# A nanobody against a Pirellulaceae metallo-beta-lactamase domain protein

## The starting interface

The starting design was a 118-residue nanobody that met its target, a metallo-beta-lactamase domain-containing protein from Pirellulaceae, with all three CDR loops and part of its framework. Every structure and binding change described here was computed, not measured.

Target sequence: MKTLEVHCLGTAGYHPNESRHTSCYFLPKSGVLLDAGTGIFRLPKLIETDHLDILLSHAHLDHVVGLTFLLDILHQRPVKEVCVWGQREKLAAIREHLFHESLFPVAIPVTWHAIDDQSTCDLHGTEMSWRPQEHPGGSVAYRLHTPRPESSASDPPAVLVYATDTLGEDDPESLRWMSGADLLMHECNFDNQNQKWAEKTGHCYLRKVLDIAGQTKPRRLLLTHINPIAELEIGDEGQSLDCPIEIATDGLSVAF

Starting nanobody, numbered sequentially rather than by an antibody scheme: EVQLQESGGGLVQAGGSLRLSCAASGSISDYSFVGWYRQAPGKQREVVAVIKRSGVIQYVDSVKGRFTISRDNAKNTVYLQMNSLKPEDTAVYYCNVIGVLGGLYQEWGKGTLVTVSS

Computed backbone of the complex, before any changes:
Amino acid sequence: MKTLEVHCLGTAGYHPNESRHTSCYFLPKSGVLLDAGTGIFRLPKLIETDHLDILLSHAHLDHVVGLTFLLDILHQRPVKEVCVWGQREKLAAIREHLFHESLFPVAIPVTWHAIDDQSTCDLHGTEMSWRPQEHPGGSVAYRLHTPRPESSASDPPAVLVYATDTLGEDDPESLRWMSGADLLMHECNFDNQNQKWAEKTGHCYLRKVLDIAGQTKPRRLLLTHINPIAELEIGDEGQSLDCPIEIATDGLSVAF
Amino acid sequence: EVQLQESGGGLVQAGGSLRLSCAASGSISDYSFVGWYRQAPGKQREVVAVIKRSGVIQYVDSVKGRFTISRDNAKNTVYLQMNSLKPEDTAVYYCNVIGVLGGLYQEWGKGTLVTVSS
């Protein structure tokens, strides 16, 4: 079967550093963008569709500030439709506060879609579902089912799970929901020495993420939301997984 | 500095049509985004239709197939043909231009009220 790719446009949590912009991941074949952090400026040359669907995990600035870059992006590469998806209250906060006249007084030509009233949504051929997560102010994980290029109706879709800004959802129902992904993209902001700090800030440490991956059995694990001041190393612990594991870096492209 | 003036709003019964016009005091051909937004009472202003400088056109899903945006660059005018109007289309409609030529520039019209009765 033909693969799909995710392009890592911004891989840091919280703030950028010299090598990492903030959370933004792009799926060129489906036109789906996962968060809109500072890394979004890299988007124009990657757009292959006549639409964009931007999925927001939540409204913290490192995940949404790049929405204010959209006018330049769409000027460089216009498309017929740009949709922004997220929880109703998060979208309202973005529209009222981030696009307040004192902060960014220029309208952006996007359609805003609340996810709250639907268990699944169609993103121009990708089926999206979502699940709430524990994080200050709340966040959501996304599960995407995308038909593979040149596939028949009998072929299974590609499955991607994007879980960022979470304490690590490991109740049985959450594990079942995340299970069987071709690619699990999971935040891993801290190493094992910082478990307390991960828990205080609503984030994960390495062992927690590896335990979740071990139970959900993805074909590939990509660690995201990388701490901009303390680079993560997997070490020997990654050997316990039956699948490849990578730390996301800006410019990385991952097949799944 | 361009000034924008909308016209063509009014009261219409459901199923009816209206054509909105937006006359600009200067050239609109160089702006990156030219289009129409609307704001229903108690709601936030939302995009309706936008023409990009490249000629690419965007519509919000709720108006696709019913509304048509066009422009006449020689007359510096933008149009919104609104067919099969529904009560939920009731709003103040605003003309908007956005330029990104070395910075961000935006102008709004004063708005024109469209009321669709059932």

The binder's Phe33, Ile98, Val100 and Leu104 gathered around target Leu71, while Gln106 hydrogen-bonded to a neighboring target loop. CDR2 lay along target Pro78 to Glu81, and the framework reached target Arg95, Ala107 and Thr111. Each mutant was compared with the parent sequence, meaning the best design up to that point.

## The hydrophobic patch and its borders

The first mutation, p.Phe33Pro, replaced a CDR1 ring that rested on target Leu71, Leu74 and Pro109. It was predicted to weaken binding greatly, and no reliable pose emerged. Proline probably could not span this nonpolar surface and may also have distorted the loop.

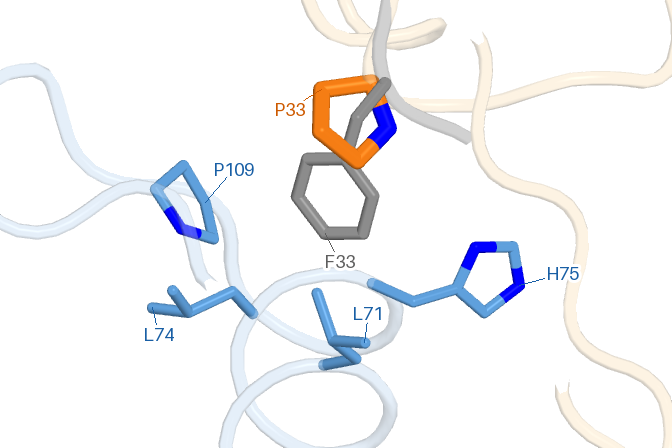
The mutation p.Phe33Pro, overlaid on the parent's pose near target Leu71, Leu74, His75 and Pro109, with the old side chain gray, the new one orange and target residues blue. Each close-up shows one of several predicted models, with close polar atoms joined by dashes; some don't hold up in repeat predictions, and the text doesn't count them.

In CDR3, p.Ile98Val shortened a side chain touching target Leu71, Val106 and Ala107. Predicted binding weakened sharply, and the mutant could not be placed with confidence. Valine is only one carbon smaller, which suggests that a close fit mattered here.

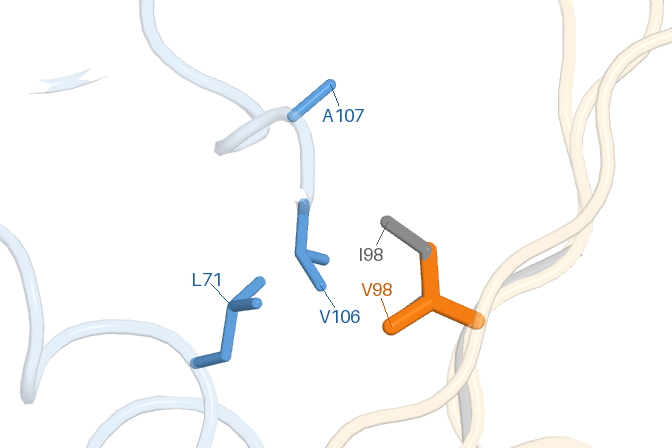
The mutation p.Ile98Val beside target Leu71, Val106 and Ala107.

The next mutant combined p.Arg53Asp, p.Gln58Ser and p.Ile98Ser. Arg53 had grazed target His75, and Ile98 had sat on the nonpolar patch. Gln58 had lain against target Lys80 and Glu81 and hydrogen-bonded to the Pro109 backbone. Together they were predicted to weaken binding severely, leaving the pose uncertain. Serine at 98 was a plausible cause, given the valine result, but was not tested alone.

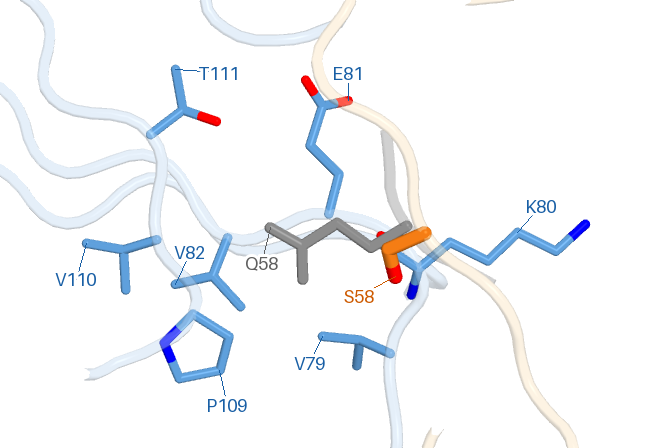
The mutation p.Gln58Ser among target Val79 to Val82 and Pro109 to Thr111.

Two CDR3 mutations followed, p.Val100Leu and p.Gln106Tyr. Val100 had touched target Leu71 and His75, while Gln106 had bonded to the backbone of target Pro105 and Ala107. The pair was predicted to weaken binding and gave no dependable pose. Either crowding by leucine or loss of the glutamine amide could have been responsible.

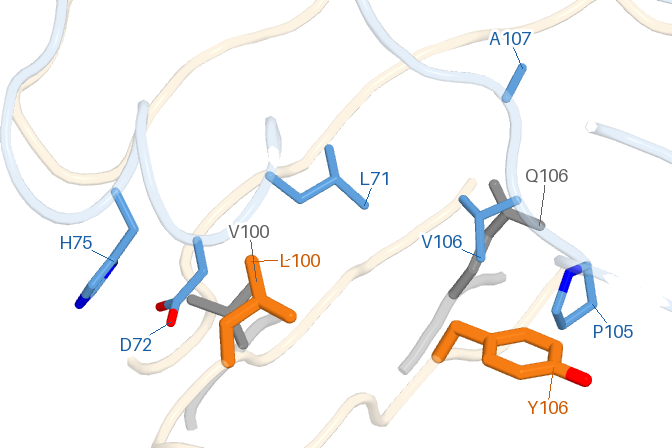
The mutations p.Gln106Tyr and p.Val100Leu near target Leu71, Asp72, His75 and Pro105 to Ala107.

On its own, p.Gln58Lys exchanged the amide beside target Lys80, Glu81 and Pro109 for a positive charge. Binding was predicted to weaken greatly, with no trustworthy placement. Lysine might have paired with Glu81, but it would also approach Lys80, and it cannot accept hydrogen bonds as glutamine can.

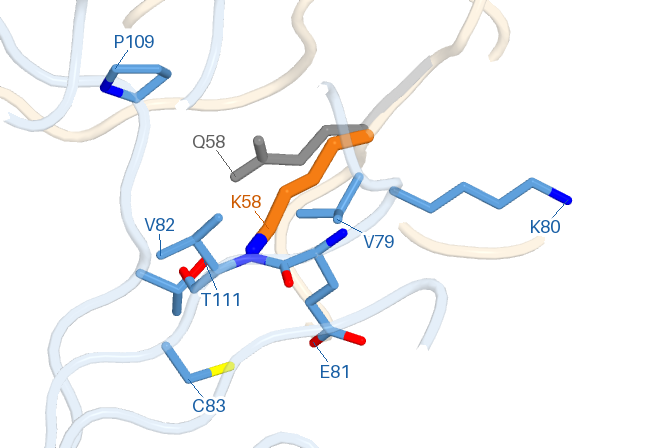
The mutation p.Gln58Lys, overlaid on the parent's pose near target Val79 to Cys83, Pro109 and Thr111.

Another mutant joined p.Ile57Trp, p.Ile98Trp and p.Gln106Val. Ile57 had only brushed target Lys80, whereas Ile98 and Gln106 had both engaged the loop around target Val106. The combination was predicted to weaken binding, and its pose was unresolved. Tryptophan may have overfilled position 98, and valine has no side-chain group for hydrogen bonding.

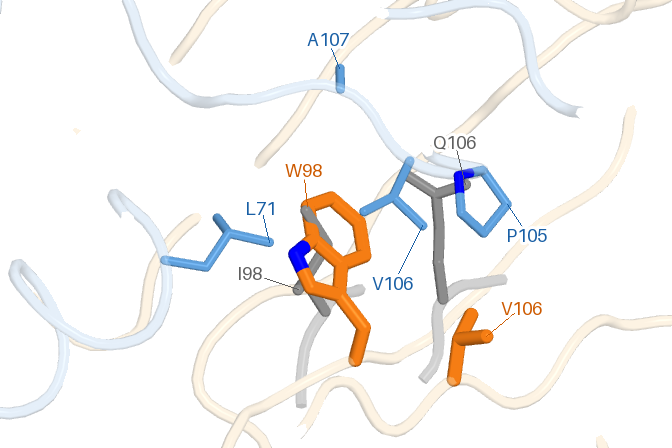
The mutations p.Ile98Trp and p.Gln106Val beside target Leu71 and Pro105 to Ala107.

## The target loops at Phe104 and Pro78

The mutation p.Leu104Pro altered a CDR3 residue that touched the target's Leu71, Phe104 and Val106. It was predicted to strengthen binding, and this mutant became the parent sequence. Proline kept only the Phe104 and Val106 contacts, and binder Val60 lost touch with target Thr111. The contacts did not explain the gain, though proline may have stiffened CDR3 in a useful shape.

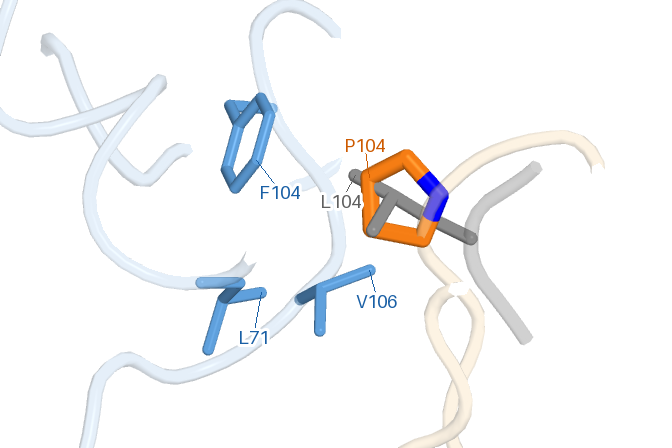
The mutation p.Leu104Pro near target Leu71, Phe104 and Val106.

Next, p.Val56Thr was paired with p.Gly99Asn. Val56 had covered target Pro78, Val79 and Lys80, while Gly99 had no lasting contact. This mutant was predicted to weaken binding and lacked a credible pose. Threonine added polarity at a packing site, and asparagine may have restricted a backbone that needed glycine's freedom.

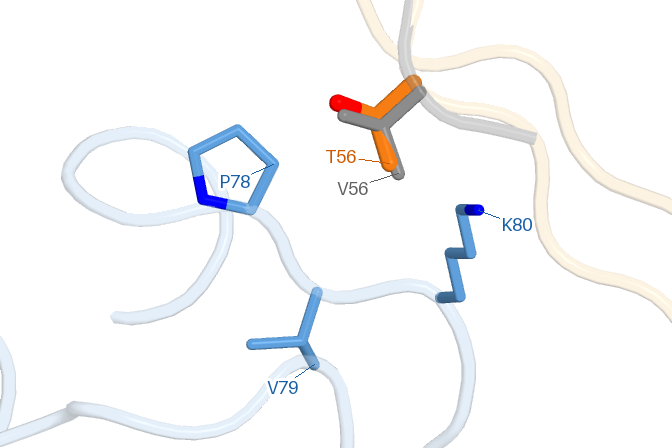
The mutation p.Val56Thr beside target Pro78, Val79 and Lys80.

The same p.Val56Thr was then combined with p.Lys52Tyr, replacing a lysine that touched target Pro78 and bonded to the Val79 backbone. These mutations were predicted to strengthen binding greatly, and both entered the parent sequence. Tyr52 preserved lysine's interactions and added target Leu74, while Thr56 touched only Pro78. Binder Phe33 also gained target His75, and binder Val47 gained Pro109 and Val110. A ring with a hydroxyl plausibly suited this mix of nonpolar surface and exposed backbone, although tyrosine's share was not isolated. Threonine's presence here cast suspicion on Asn99 in the previous mutant.

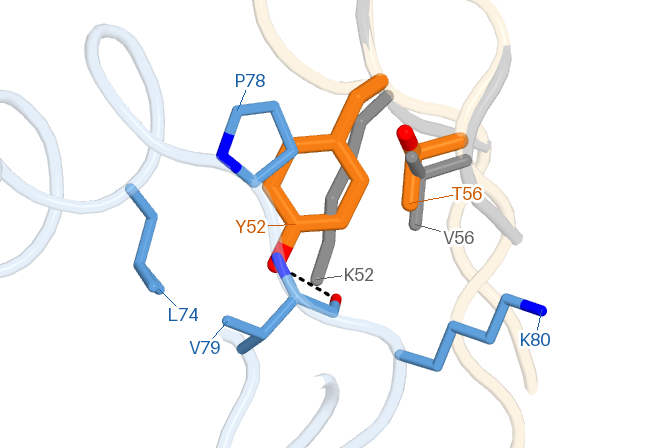
The mutations p.Lys52Tyr and p.Val56Thr near target Leu74 and Pro78 to Lys80.

Three adjacent mutations came next: p.Tyr52Phe, p.Arg53Tyr and p.Ser54Ala. Tyr52 had held target Leu74, Pro78 and Val79, Arg53 had no stable partner, and Ser54 had skimmed Pro78. The prediction was for weaker binding. Phe52 added target Pro109 and Tyr53 reached His75, but the Val79 hydrogen bond vanished, as did packing by binder Val47 and Val60. The new ring contacts apparently could not offset those losses.

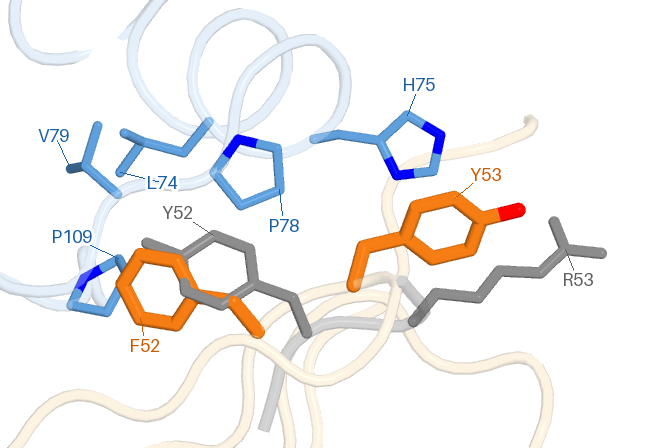
The mutations p.Tyr52Phe and p.Arg53Tyr among target Leu74, His75, Pro78, Val79 and Pro109.

A further mutant carried p.Tyr52Leu, p.Thr56Val and p.Pro104Leu. Tyr52 and Thr56 had flanked target Pro78, and Pro104 had met target Phe104 and Val106. It was predicted to weaken binding substantially. Val56 and Leu104 recovered their original contacts, and Leu52 still packed on Leu74 and Pro78 but made no bond to Val79, which binder Gln58 now reached instead. Giving up both tyrosine and the favorable proline probably outweighed the restored packing.

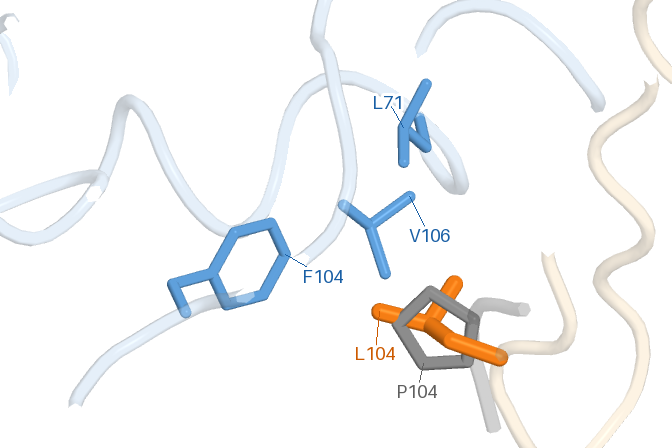
The mutation p.Pro104Leu near target Leu71, Phe104 and Val106.

## The rims of CDR2 and CDR3

The mutations p.Ser54Glu, p.Ile57Thr and p.Tyr105Arg changed residues that only grazed target Pro78, Lys80 and Val106, respectively. They were predicted to strengthen binding, and all three were carried forward. Glu54 now packed against Pro78, while Thr57 and Arg105 remained peripheral. Glutamate's longer reach may have helped, but one added contact could not establish the cause.

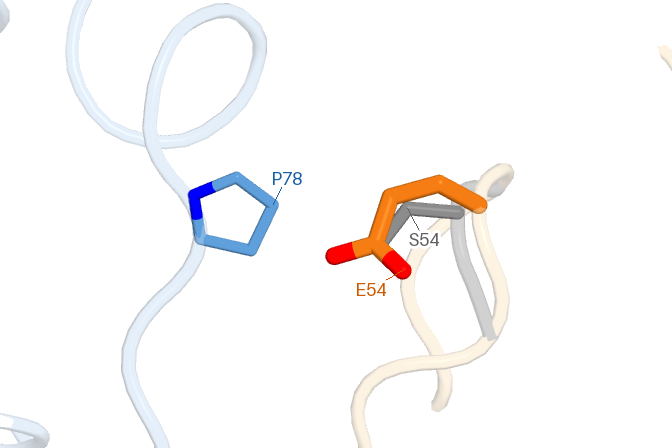
The mutation p.Ser54Glu beside target Pro78.

Serine was then introduced twice, by p.Tyr52Ser and p.Arg105Ser. Tyr52 had engaged target Leu74, Pro78 and Val79, and Arg105 had brushed Val106. Predicted binding weakened markedly. Ser105 stayed marginal, while Ser52 retained only Pro78, and binder Phe33 lost target His75 and Pro109. Serine's hydroxyl was probably too close to its own backbone to substitute for tyrosine's.

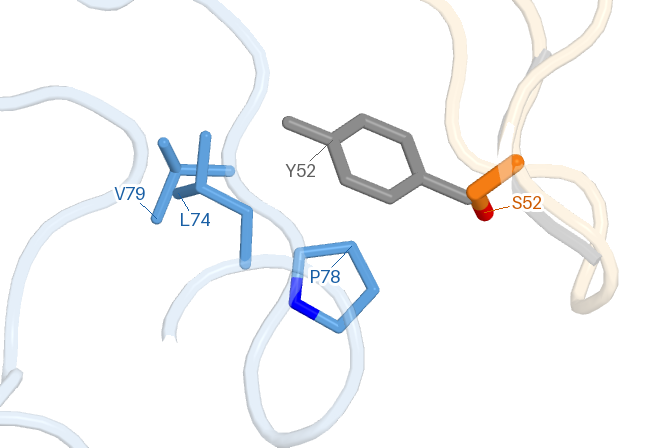
The mutation p.Tyr52Ser near target Leu74, Pro78 and Val79.

The following mutant paired p.Tyr59Phe with p.Pro104Trp. Tyr59 had lightly touched target Lys80 and Glu81, and Pro104 had rested on target Phe104 and Val106. The pair was predicted to weaken binding. Trp104 added target Pro105 and Phe59 remained peripheral, but binder Gln58 lost a hydrogen bond it had acquired to the target Val82 backbone. As with leucine, broader packing at 104 may not have compensated for proline's rigidity.

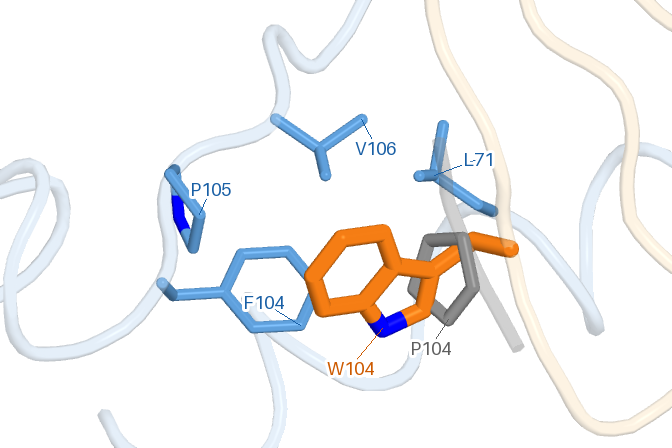
The mutation p.Pro104Trp among target Leu71 and Phe104 to Val106.

## The strand edge at Glu81

The reversion p.Thr57Ile changed a residue at the fringe of target Lys80. It was predicted to leave binding essentially unchanged, so the parent sequence was retained. Isoleucine was equally peripheral, although binder Thr56 gained Lys80. The earlier three-mutation gain therefore probably came from position 54, position 105 or both.

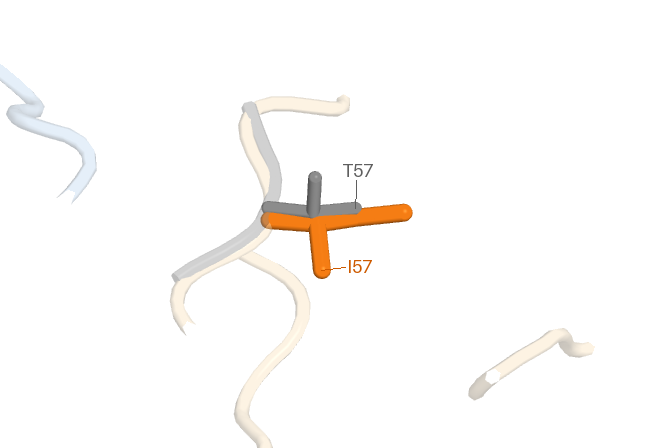
The mutation p.Thr57Ile, with no target residue close enough to be drawn.

Next came p.Glu54Ser, p.Thr56Val and p.Gln58Tyr. Glu54 and Thr56 had touched target Pro78, while Gln58 had packed on Lys80 and Glu81 and bonded to the Val82 and Pro109 backbones. Predicted binding neither strengthened nor weakened appreciably, and the parent sequence stood. Tyr58 kept those interactions, widened its packing and added hydrogen bonds to target Thr111, while Ser54 largely withdrew from Pro78. Gains and losses may have cancelled.

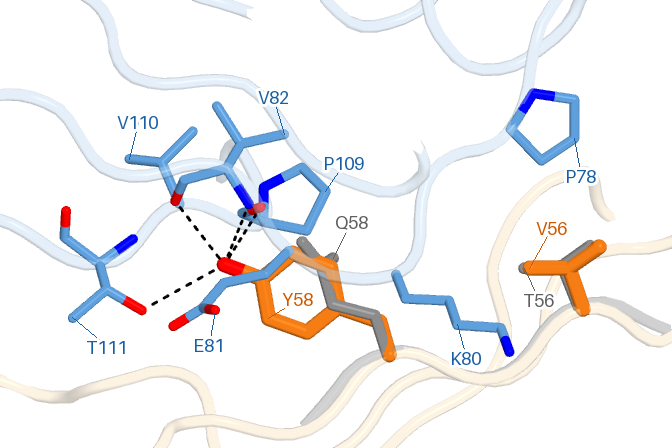
The mutations p.Gln58Tyr and p.Thr56Val near target Pro78, Lys80 to Val82 and Pro109 to Thr111.

The mutations p.Gln58Trp and p.Arg105Val replaced the same backbone-bonding glutamine and the arginine that skirted target Val106. They were predicted to weaken binding greatly. Val105 remained marginal, and Trp58 packed on target Lys80, Glu81, Val82 and Val110 without hydrogen bonding. Bulk without suitable polar groups likely fitted poorly here, though losing arginine may also have contributed.

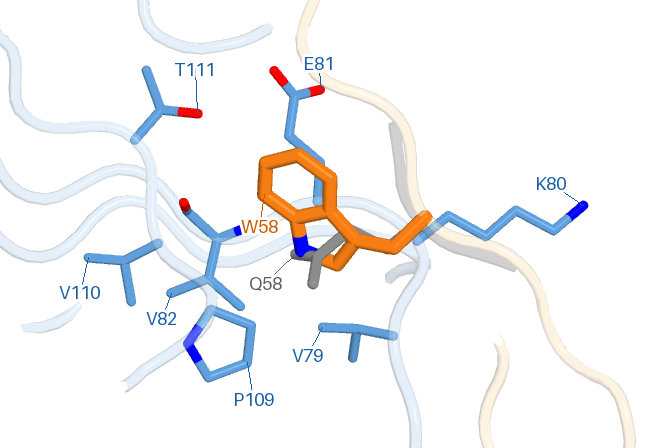
The mutation p.Gln58Trp among target Val79 to Val82 and Pro109 to Thr111.

## The complete interface

The best design carried p.Lys52Tyr, p.Ser54Glu, p.Val56Thr, p.Ile57Thr, p.Leu104Pro and p.Tyr105Arg. It had a confidently modelled interface and was predicted to bind far more strongly than the starting nanobody.

Final sequence: EVQLQESGGGLVQAGGSLRLSCAASGSISDYSFVGWYRQAPGKQREVVAVIYREGTTQYVDSVKGRFTISRDNAKNTVYLQMNSLKPEDTAVYYCNVIGVLGGPRQEWGKGTLVTVSS

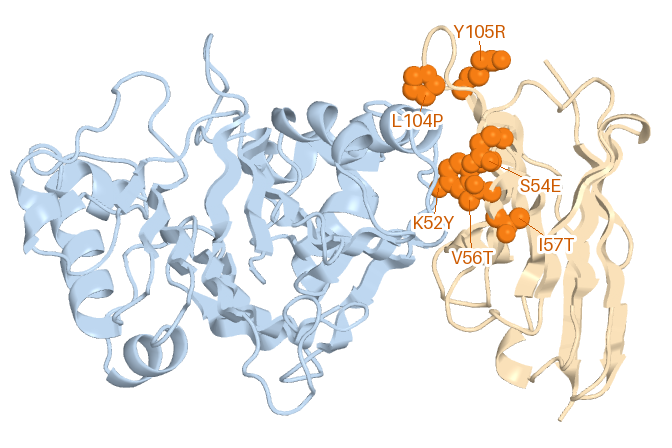
The final complex, with the target pale blue, the binder pale orange and side chains that differ from the start as orange spheres.

The predictions favored closely fitted nonpolar residues around target Leu71, notably the binder's Phe33 and Ile98, with Val100 alongside. Proline was preferred at binder position 104, against target Phe104 and Val106. Where target backbone was exposed, they favored side chains that both packed and hydrogen-bonded: Tyr52 at Val79, Gln58 (or possibly tyrosine) at Val82 and Pro109, and Gln106 at Pro105 and Ala107. Glu54 and Arg105 were favored on less direct evidence, and position 57 accepted isoleucine or threonine.

The predictions argued against proline at binder position 33, shortening Ile98 and placing lysine at 58. Mutants that removed the backbone hydrogen bonds from 52, 58 or 106 also fared poorly, and extra contacts alone were no dependable guide to stronger predicted binding.